Q: The target is a probable transcriptional regulator from Pseudomonadota: MENTTKPLTARAVFARNLRIARRLHDVSQEALALQAGMSRTYVSEIERGERNVSIDNMGALADALGVALRDLVDPEMFGGLLDKANK

The starting binder is an antibody Fv: VH: QVQLVQSGAEVKKPGSSVKVSCKASGGTFSRYTIHWVRQAPGQGLEWMGGILPIYGTTDYNQRFKGRVTITADESTSTAYMELSSLRSEDTAVYYCARDLLPSFYLIVFAYWGQGTLVTVSS VL: DIVMTQTPLSLSVTPGQPASISCRSSQSLVIGIVNNYVHWYLQKPGQSPQLLIYFVSNRASGVPDRFSGSGSGTDFTLKISRVEAEDVGVYYCMQSFKSPYTFGQGTKLEIK

Predicted complex (target, then binder):
């Protein structure tokens, strides 16, 4: 079955938005993990899209960065304009 | 290629109102905040307030709350700022600006209109 | 309201020389581990302001790499490694940590 456009999965959206938000604040994975009560390895796996993250953990990450959870799961939140924020 | 085009200069008498428009093109309108920043002659920049068009949510600088009303029309991709009870010290260039990011998350004025001179004189 | 204080207010620089502009906030701009609520704008003569640096250290699109930003907490700095004639104008820092959002007084950069 052909798809000309495939939406990102919820996991992929959260992973991408988390990474962008973290980098925009110049926060290391270690610092975010410590603030959110998680291991750096777990945060790294989340950002690579390798974890099915519980809603409680998503909330903890959002709180640690001062970002509303709704923004971390919005596929359009960081579209296009913020690719340069990863420098 | 986001562009913001503002309405033309206005001359007003004290006690009247002015409504400045800001038409956005070249991008998504509804999900990005539009803000108004003014600059009196020879002075710095002063934030007046902003609106998130999709929800109509506003945030105002308390110095202007009660005199400033910010609105948006999604169908025309146009934001408006109305300033009432004008005084001579309201003479300024009024800029609209659009945020870099959607919603009120982080406010960074990435795109600016050309400015609208409002002169208040008796 | 958070006051943003710029120094110097006026700067005269020989072309090719560096320039540095300081911006200090009246209170800390940190919540937990997040500390990047400062942005820089340039207003060239007769023009609208334009975004130069956002989130302390990120250059806006099209901004030359001779511009850089740094800082945290209450102290933030904009540096121009080699000033060029096109850099003249008024530089403003802005905080978006807490409404109302406020600008510094501006630093006028001139070529001597």
């Amino acid at each position: 079955m052909e798809n000309t456009t495939k939406p990102l999965t919820a996991r992929a959206v959260f992973a991408r938005n988390l990474r962008i938000a973290r980098r925009l604040h110049d926060v290391s994975q270690e610092a975010l993990a410590l603030q959110a009560g998680m291991s750096r390895t777990y945060v790294s796996e989340i950002e690579r899209g390798e974890r099915n993250v519980s809603i409680d953990n998503m909330g903890a990450l959002a709180d640690a960065l001062g970002v509303a959870l709704r923004d971390l799961v919005d596929p359009e939140m960081f579209g296009g304009l913020l690719d340069k924020a990863n420098k | 290629q986001v562009q913001l085009v503002q309405s033309g200069a206005e001359v007003k008498k004290p006690g009247s109102s002015v409504k400045v428009s800001c038409k956005a093109s070249g991008g998504t309108f509804s999900r990005y905040t539009i803000h108004w920043v003014r600059q009196a002659p020879g002075q710095g920049l002063e934030w007046m307030g902003g609106i998130l068009p999709i929800y109509g949510t506003t945030d105002y600088n308390q110095r202007f709350k009660g005199r400033v009303t910010i609105t948006a029309d999604e169908s025309t991709s146009t934001a408006y700022m109305e300033l009432s009870s004008l005084r001579s010290e309201d003479t300024a260039v009024y800029y609209c600006a659009r945020d870099l990011l959607p919603s009120f998350y982080l406010i960074v004025f990435a795109y600016w209109g050309q400015g609208t001179l409002v002169t208040v004189s008796s | 309201d958070i006051v943003m204080t710029q120094t110097p207010l006026s700067l005269s620089v020989t072309p090719g020389q560096p320039a540095s502009i300081s911006c200090r906030s009246s209170q800390s701009l940190v919540i937990g581990i997040v500390n990047n609520y400062v942005h820089w704008y340039l207003q060239k003569p007769g023009q609208s302001p334009q975004l130069l640096i956002y989130f302390v250290s990120n250059r806006a699109s099209g901004v030359p790499d001779r511009f850089s930003g740094s800082g945290s907490g209450t102290d933030f700095t904009l540096k121009i490694s080699r000033v060029e004639a096109e850099d003249v104008g008024v530089y403003y820092c802005m905080q978006s940590f807490k409404s109302p959002y406020t600008f510094g007084q501006g630093t006028k950069l001139e070529i001597k």

Where do they meet?

A: All structures and binding effects here are computed, not measured. With each chain numbered sequentially, the site is mostly helical. The third heavy-chain loop lies against target M77 and F78, while heavy-chain R31 pairs with acidic target D74 and E76. The light chain covers target L24, H25, V27, L32 and L65. The starting design is the first reference, and any variant that beats the reference replaces it.

Q: What happens with heavy-chain R31->H and L101->I plus light-chain N36->D?

A: The variant is disfavored by the calculation. It cannot be placed reliably, so its contacts are unknown. In the reference, R31 forms salt bridges, L101 touches target F78, and N36 hydrogen-bonds to target L24 and H25. Histidine is mostly uncharged and aspartate lacks asparagine's donor group, so lost polar pairing is a plausible cause.

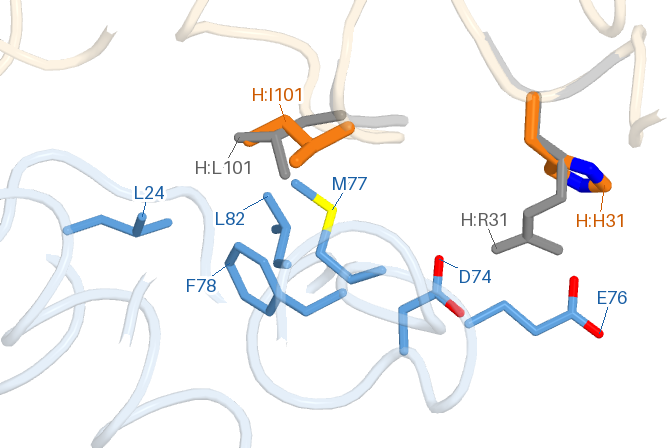
Heavy-chain L101->I and R31->H are overlaid on the reference pose near target D74, E76 and F78, with old side chains gray, new ones orange and target residues blue. These views use one predicted model apiece and draw its polar contacts as dashes; a bond that most other predictions lack is treated as absent in the text.

Q: And heavy-chain L100->M with light-chain N36->M?

A: This pair underperforms in silico, with no dependable placement. L100 only grazes target L81, whereas N36 bonds to target H25 and the nearby backbone. Methionine cannot reproduce those hydrogen bonds, making N36->M the likelier cause.

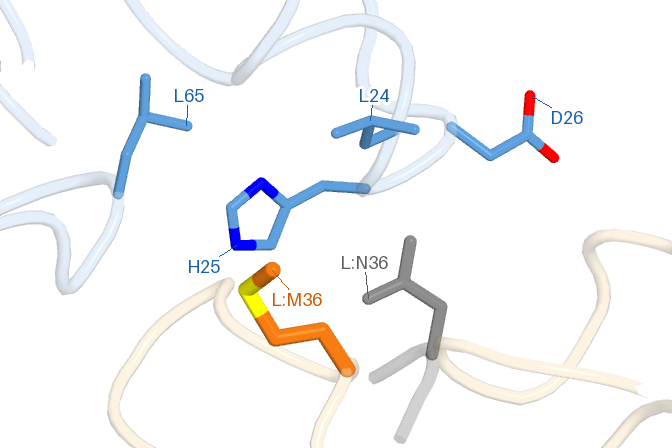
Light-chain N36->M is shown with target L24, H25, D26 and L65.

Q: What about heavy-chain T28->S and L101->F?

A: They bring a large predicted gain, and both enter the reference. Position 28 has no steady contact before or after. Where leucine meets target F78, phenylalanine reaches L24, M77, F78 and L81, suggesting that its broad ring fills this hydrophobic patch better, although it is not tested alone. Nearby, heavy-chain S103 trades a hydrogen bond to target D71 for contact with M77. Heavy-chain Y105 loses its bond to target H25 and its M77 contact, but bonds to the backbone of target A68.

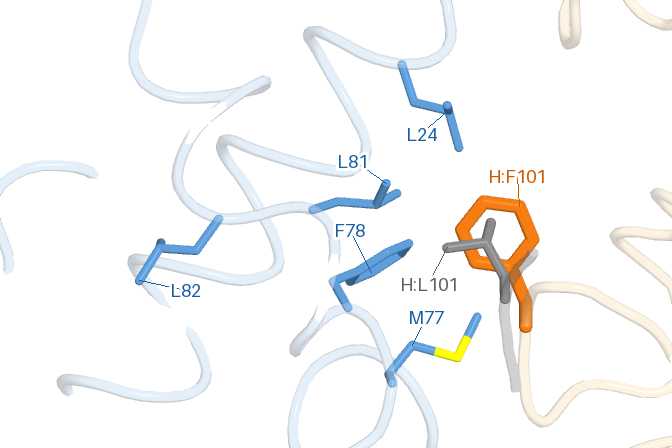
Heavy-chain L101->F appears among target L24, M77, F78 and L81.

Q: How does heavy-chain Y105->K fare?

A: It is expected to enhance affinity and is carried forward. Tyrosine lies against target V67, A68 and D71, hydrogen-bonding to the latter two, while lysine keeps only V67. However, heavy-chain S103 regains its bond to target D71, heavy-chain L106 reaches target V67, and light-chain I33 meets target L32. Removing the ring may let its neighbors settle, and a positive charge may suit the nearby aspartate.

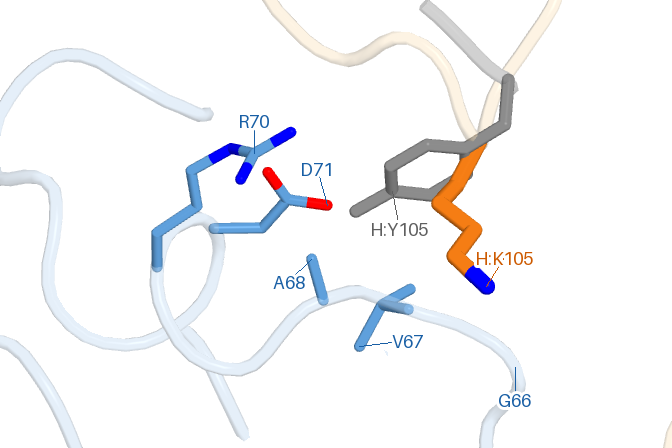
Heavy-chain Y105->K is drawn beside target V67, A68 and D71.

Q: What does heavy-chain P102->A do?

A: The result is a predicted loss. Proline rests against target M77. Alanine makes a backbone-to-backbone hydrogen bond with that methionine instead, and heavy-chain F101 loses touch with it. Proline's ring may supply both nonpolar surface and a useful loop shape.

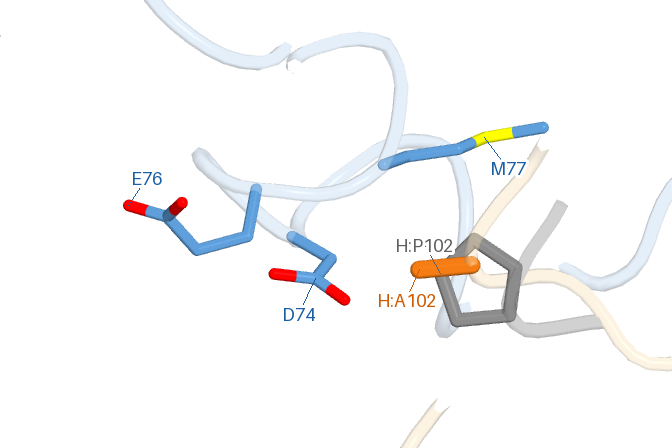
Heavy-chain P102->A is shown near target D74, E76 and M77.

Q: And heavy-chain I107->S?

A: It is inferior by the score. Neither residue steadily touches the target, yet heavy-chain F104 loses target R70 and heavy-chain L106 loses target V67. Isoleucine may brace the loop in a way that a small polar residue cannot.

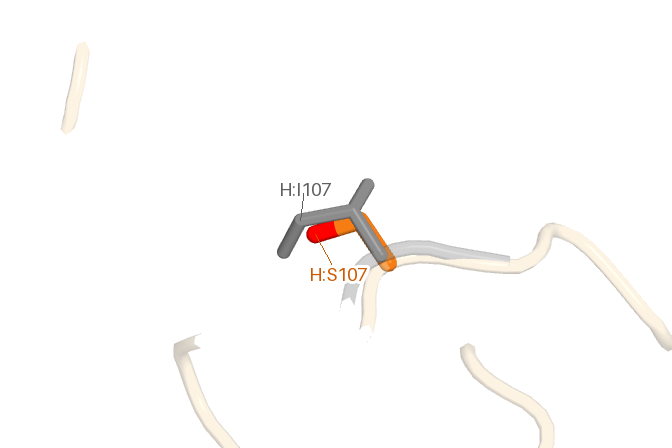
Heavy-chain I107->S appears with no target residue close enough to draw.

Q: What comes of heavy-chain F101->G with light-chain V34->Y and N36->H?

A: The calculation strongly disfavors them and finds no trustworthy arrangement. Glycine removes the ring from the hydrophobic patch, tyrosine may crowd valine's place against target H25 and L65, and histidine may not match asparagine's hydrogen-bond geometry. Their effects cannot be separated.

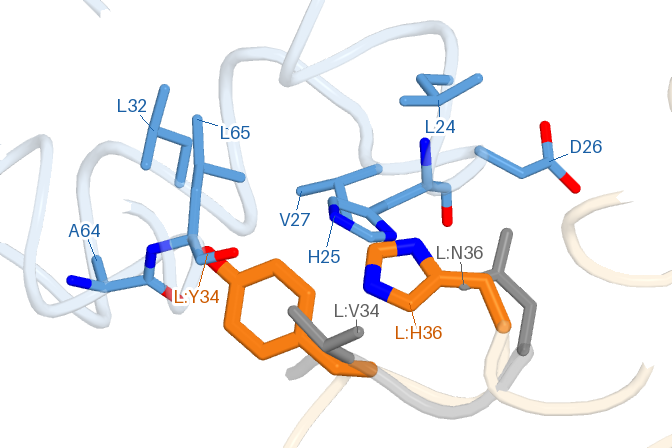
Light-chain V34->Y and N36->H are overlaid on the reference pose near target L24, H25 and L65.

Q: How about light-chain N58->Q?

A: It is expected to reduce affinity. Asparagine hydrogen-bonds to target K84 and the backbone of L24, while glutamine merely brushes target R23 and L24. The amide is the same, so the extra methylene probably moves it out of position.

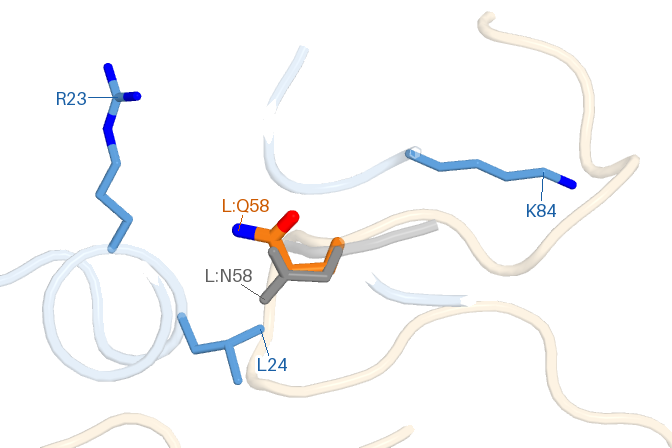
Light-chain N58->Q is drawn with target R23, L24 and K84.

Q: And heavy-chain K105->E with light-chain Y37->F and S96->A?

A: The predicted loss is large, and the complex cannot be modelled with confidence. In the reference, K105 touches target V67, Y37 skims target H25 and G66, and S96 has no steady contact. Glutamate might be repelled by target D71, though the two lost hydroxyls could also matter.

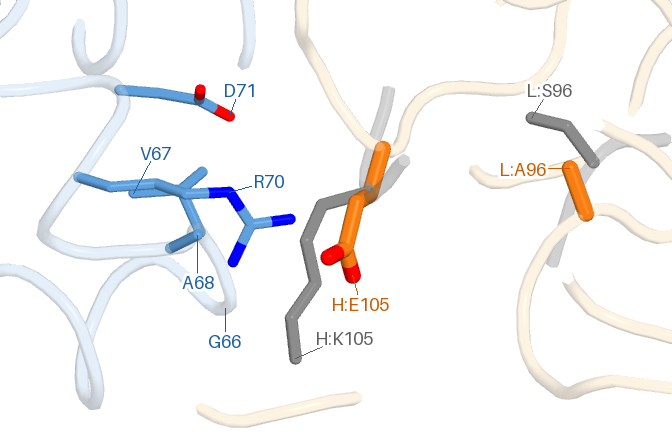
Heavy-chain K105->E and light-chain S96->A are shown with target V67, R70 and D71.

Q: What about heavy-chain R31->S and F101->L with light-chain Y54->F?

A: This variant is far inferior by the score. Serine loses the salt bridge to target D74, and leucine keeps target M77, F78 and L81 but misses L24. Either ring at position 54 touches that leucine. Elsewhere, heavy-chain L106 loses target M77, while light-chain Y37 gains target H25. The lost charge and reduced hydrophobic coverage seem the likeliest causes.

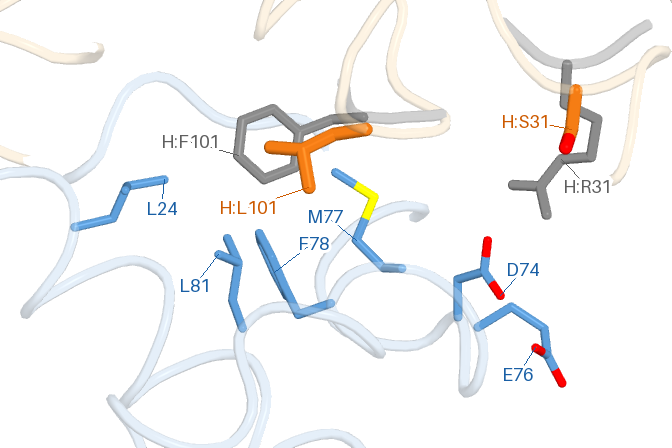
Heavy-chain F101->L and R31->S appear near target L24, D74, M77 and F78.

Q: How do heavy-chain P102->S and I107->A fare with light-chain Y101->H?

A: They underperform badly in silico. Serine exchanges proline's contact with target M77 for hydrogen bonds to R70 and D71, and the other two positions remain without steady contacts. Heavy-chain Y32 picks up target M77, but heavy-chain F101 loses target L24, and heavy-chain S103 loses target D71 and M77. The new bonds may come at the cost of the loop's overall fit.

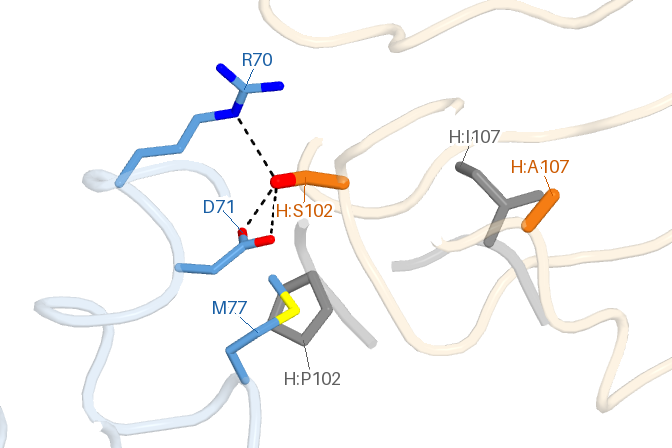
Heavy-chain P102->S and I107->A are shown with target R70, D71 and M77, with the reference overlaid on the variant's pose.

Q: And light-chain I31->L, N35->S and K98->Q?

A: The trio is favored by the calculation and joins the reference. Position 31 gains a glancing contact with target G66, position 35 loses one with target H25, and position 98 has no steady contact either way. These small differences do not explain the gain.

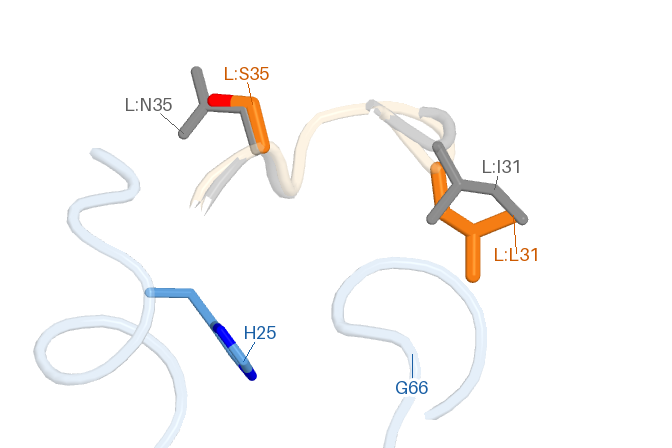
Light-chain I31->L and N35->S are drawn near target H25 and G66.

Q: What follows from heavy-chain R31->W with light-chain Y37->T and S61->N?

A: They are expected to reduce affinity sharply. Tryptophan leans on target R70 but gives up the salt bridges to D74 and E76, a plausible cost. Position 37 stays marginal, and position 61 stays unengaged. Heavy-chain F104 also loses target R70, and light-chain N58 loses its bond to the target L24 backbone.

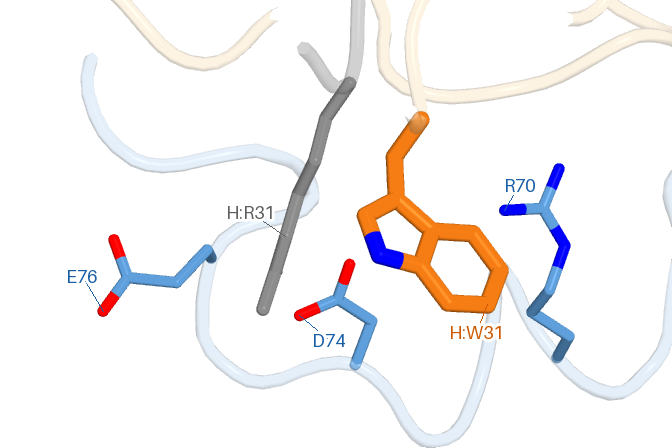
Heavy-chain R31->W appears with target R70, D74 and E76.

Q: What about heavy-chain F104->P?

A: It is about level by the score, so the reference stays. Phenylalanine lies against target A68 and R70, whereas proline hardly reaches R70. Those ring contacts may add little, or proline's rigidity may compensate for them.

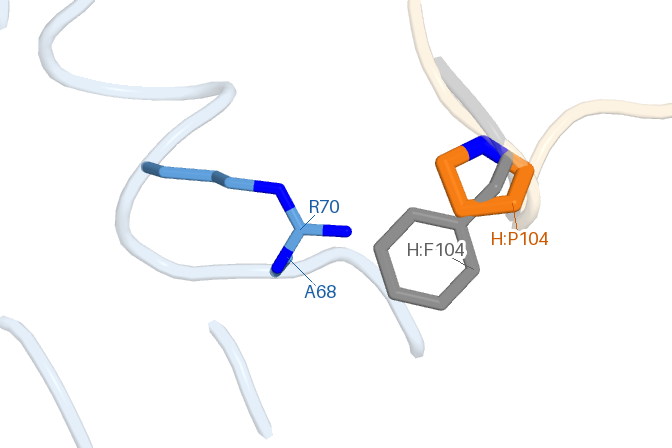
Heavy-chain F104->P is shown beside target A68 and R70.

Q: And heavy-chain Y55->M and F101->Y with light-chain S61->D?

A: Together they give a predicted loss. Methionine drops the hydrogen bond to target R70. Tyrosine at 101 retains target L24, M77 and F78 but loses L81, perhaps because its hydroxyl suits that nonpolar patch poorly. Position 61 still has no steady contact, and no single cause is isolated.

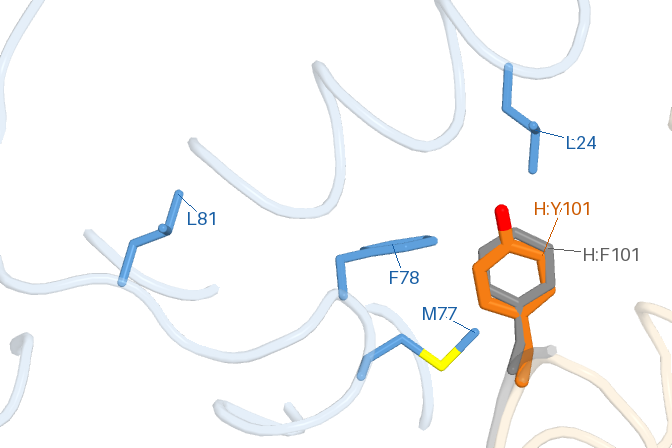
Heavy-chain F101->Y is drawn among target L24, M77, F78 and L81.

Q: How does light-chain I33->L compare?

A: It underperforms in silico. Leucine keeps isoleucine's contacts with target V27, L32 and Q35 and adds A31, so the contacts alone do not explain the result. Isoleucine's branching near the backbone may suit this loop better.

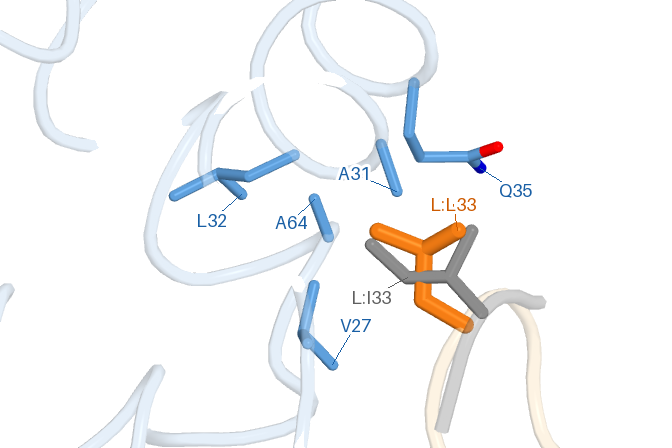
Light-chain I33->L appears beside target V27, A31, L32 and Q35.

Q: What happens with heavy-chain Y55->I and light-chain Y54->T?

A: The pair is strongly disfavored by the calculation. Heavy-chain Y55 hydrogen-bonds to target R70, and light-chain Y54, a framework residue, rests on target L24. Neither replacement holds a steady contact, probably because both lack tyrosine's reach.

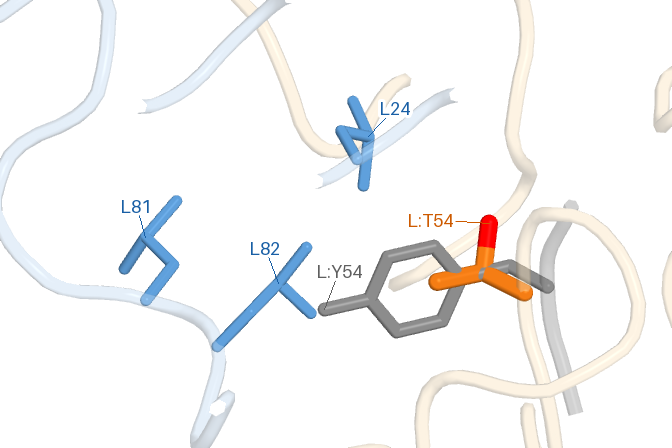
Light-chain Y54->T is shown with target L24, L81 and L82.

Q: And heavy-chain P102->Y and S103->N with light-chain V34->A?

A: A large predicted loss results, with no reliable placement. In the reference, P102 and S103 touch target M77, S103 bonds to target D71, and V34 meets target H25 and L65. The larger residues may crowd the heavy-chain loop while alanine leaves a gap.

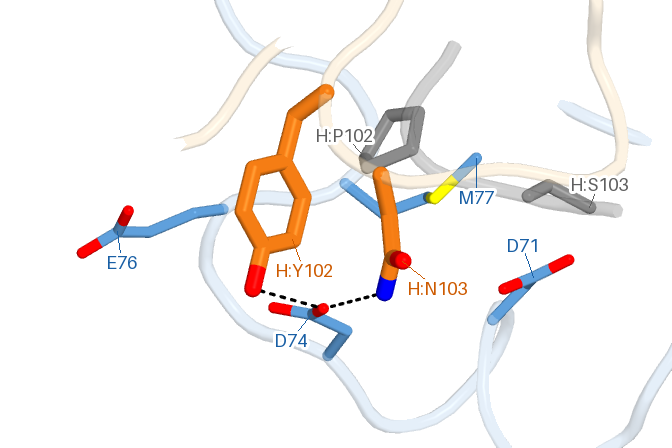
Heavy-chain P102->Y and S103->N appear near target D71, D74, E76 and M77.

Q: Which design comes out best overall?

A: The one carrying heavy-chain T28->S, L101->F and Y105->K with light-chain I31->L, N35->S and K98->Q. It is far superior to the start by the score, and its interface is confidently predicted.

Its sequence is: VH: QVQLVQSGAEVKKPGSSVKVSCKASGGSFSRYTIHWVRQAPGQGLEWMGGILPIYGTTDYNQRFKGRVTITADESTSTAYMELSSLRSEDTAVYYCARDLFPSFKLIVFAYWGQGTLVTVSS VL: DIVMTQTPLSLSVTPGQPASISCRSSQSLVLGIVSNYVHWYLQKPGQSPQLLIYFVSNRASGVPDRFSGSGSGTDFTLKISRVEAEDVGVYYCMQSFQSPYTFGQGTKLEIK

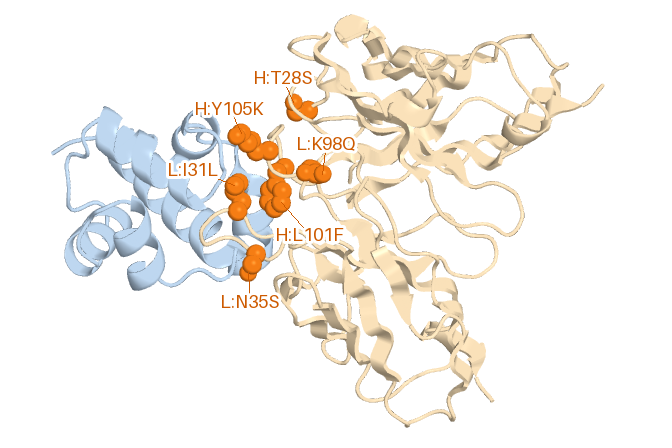
The final complex shows the target in pale blue and the binder in pale orange, with side chains that differ from the start as orange spheres.

Q: What does this target want from a binder?

A: The predictions favor a hydrophobic center with well-placed polar contacts around it. On the heavy chain, that means phenylalanine at 101 against target L24, M77, F78 and L81, proline at 102 against target M77, and serine at 103 bonding to target D71. Arginine at 31 complements target D74 and E76, and tyrosine at 55 reaches target R70. Lysine is preferred to tyrosine at 105 and isoleucine to serine at 107, while 104 tolerates proline.

On the light chain, they favor branched nonpolar I33 and V34 against the target surface around V27, L32 and L65. They also retain aromatic light-chain Y54 and F55 over target L24, and the short amides of light-chain N36 and N58 bonded to the target backbone.

Many of these preferences rest on combined substitutions, so they are tentative individually. The predictions argue against removing the positive charge facing the acidic patch, shrinking the central ring or replacing those short amides. An added contact is not enough in itself, since several variants gain one and still underperform in silico.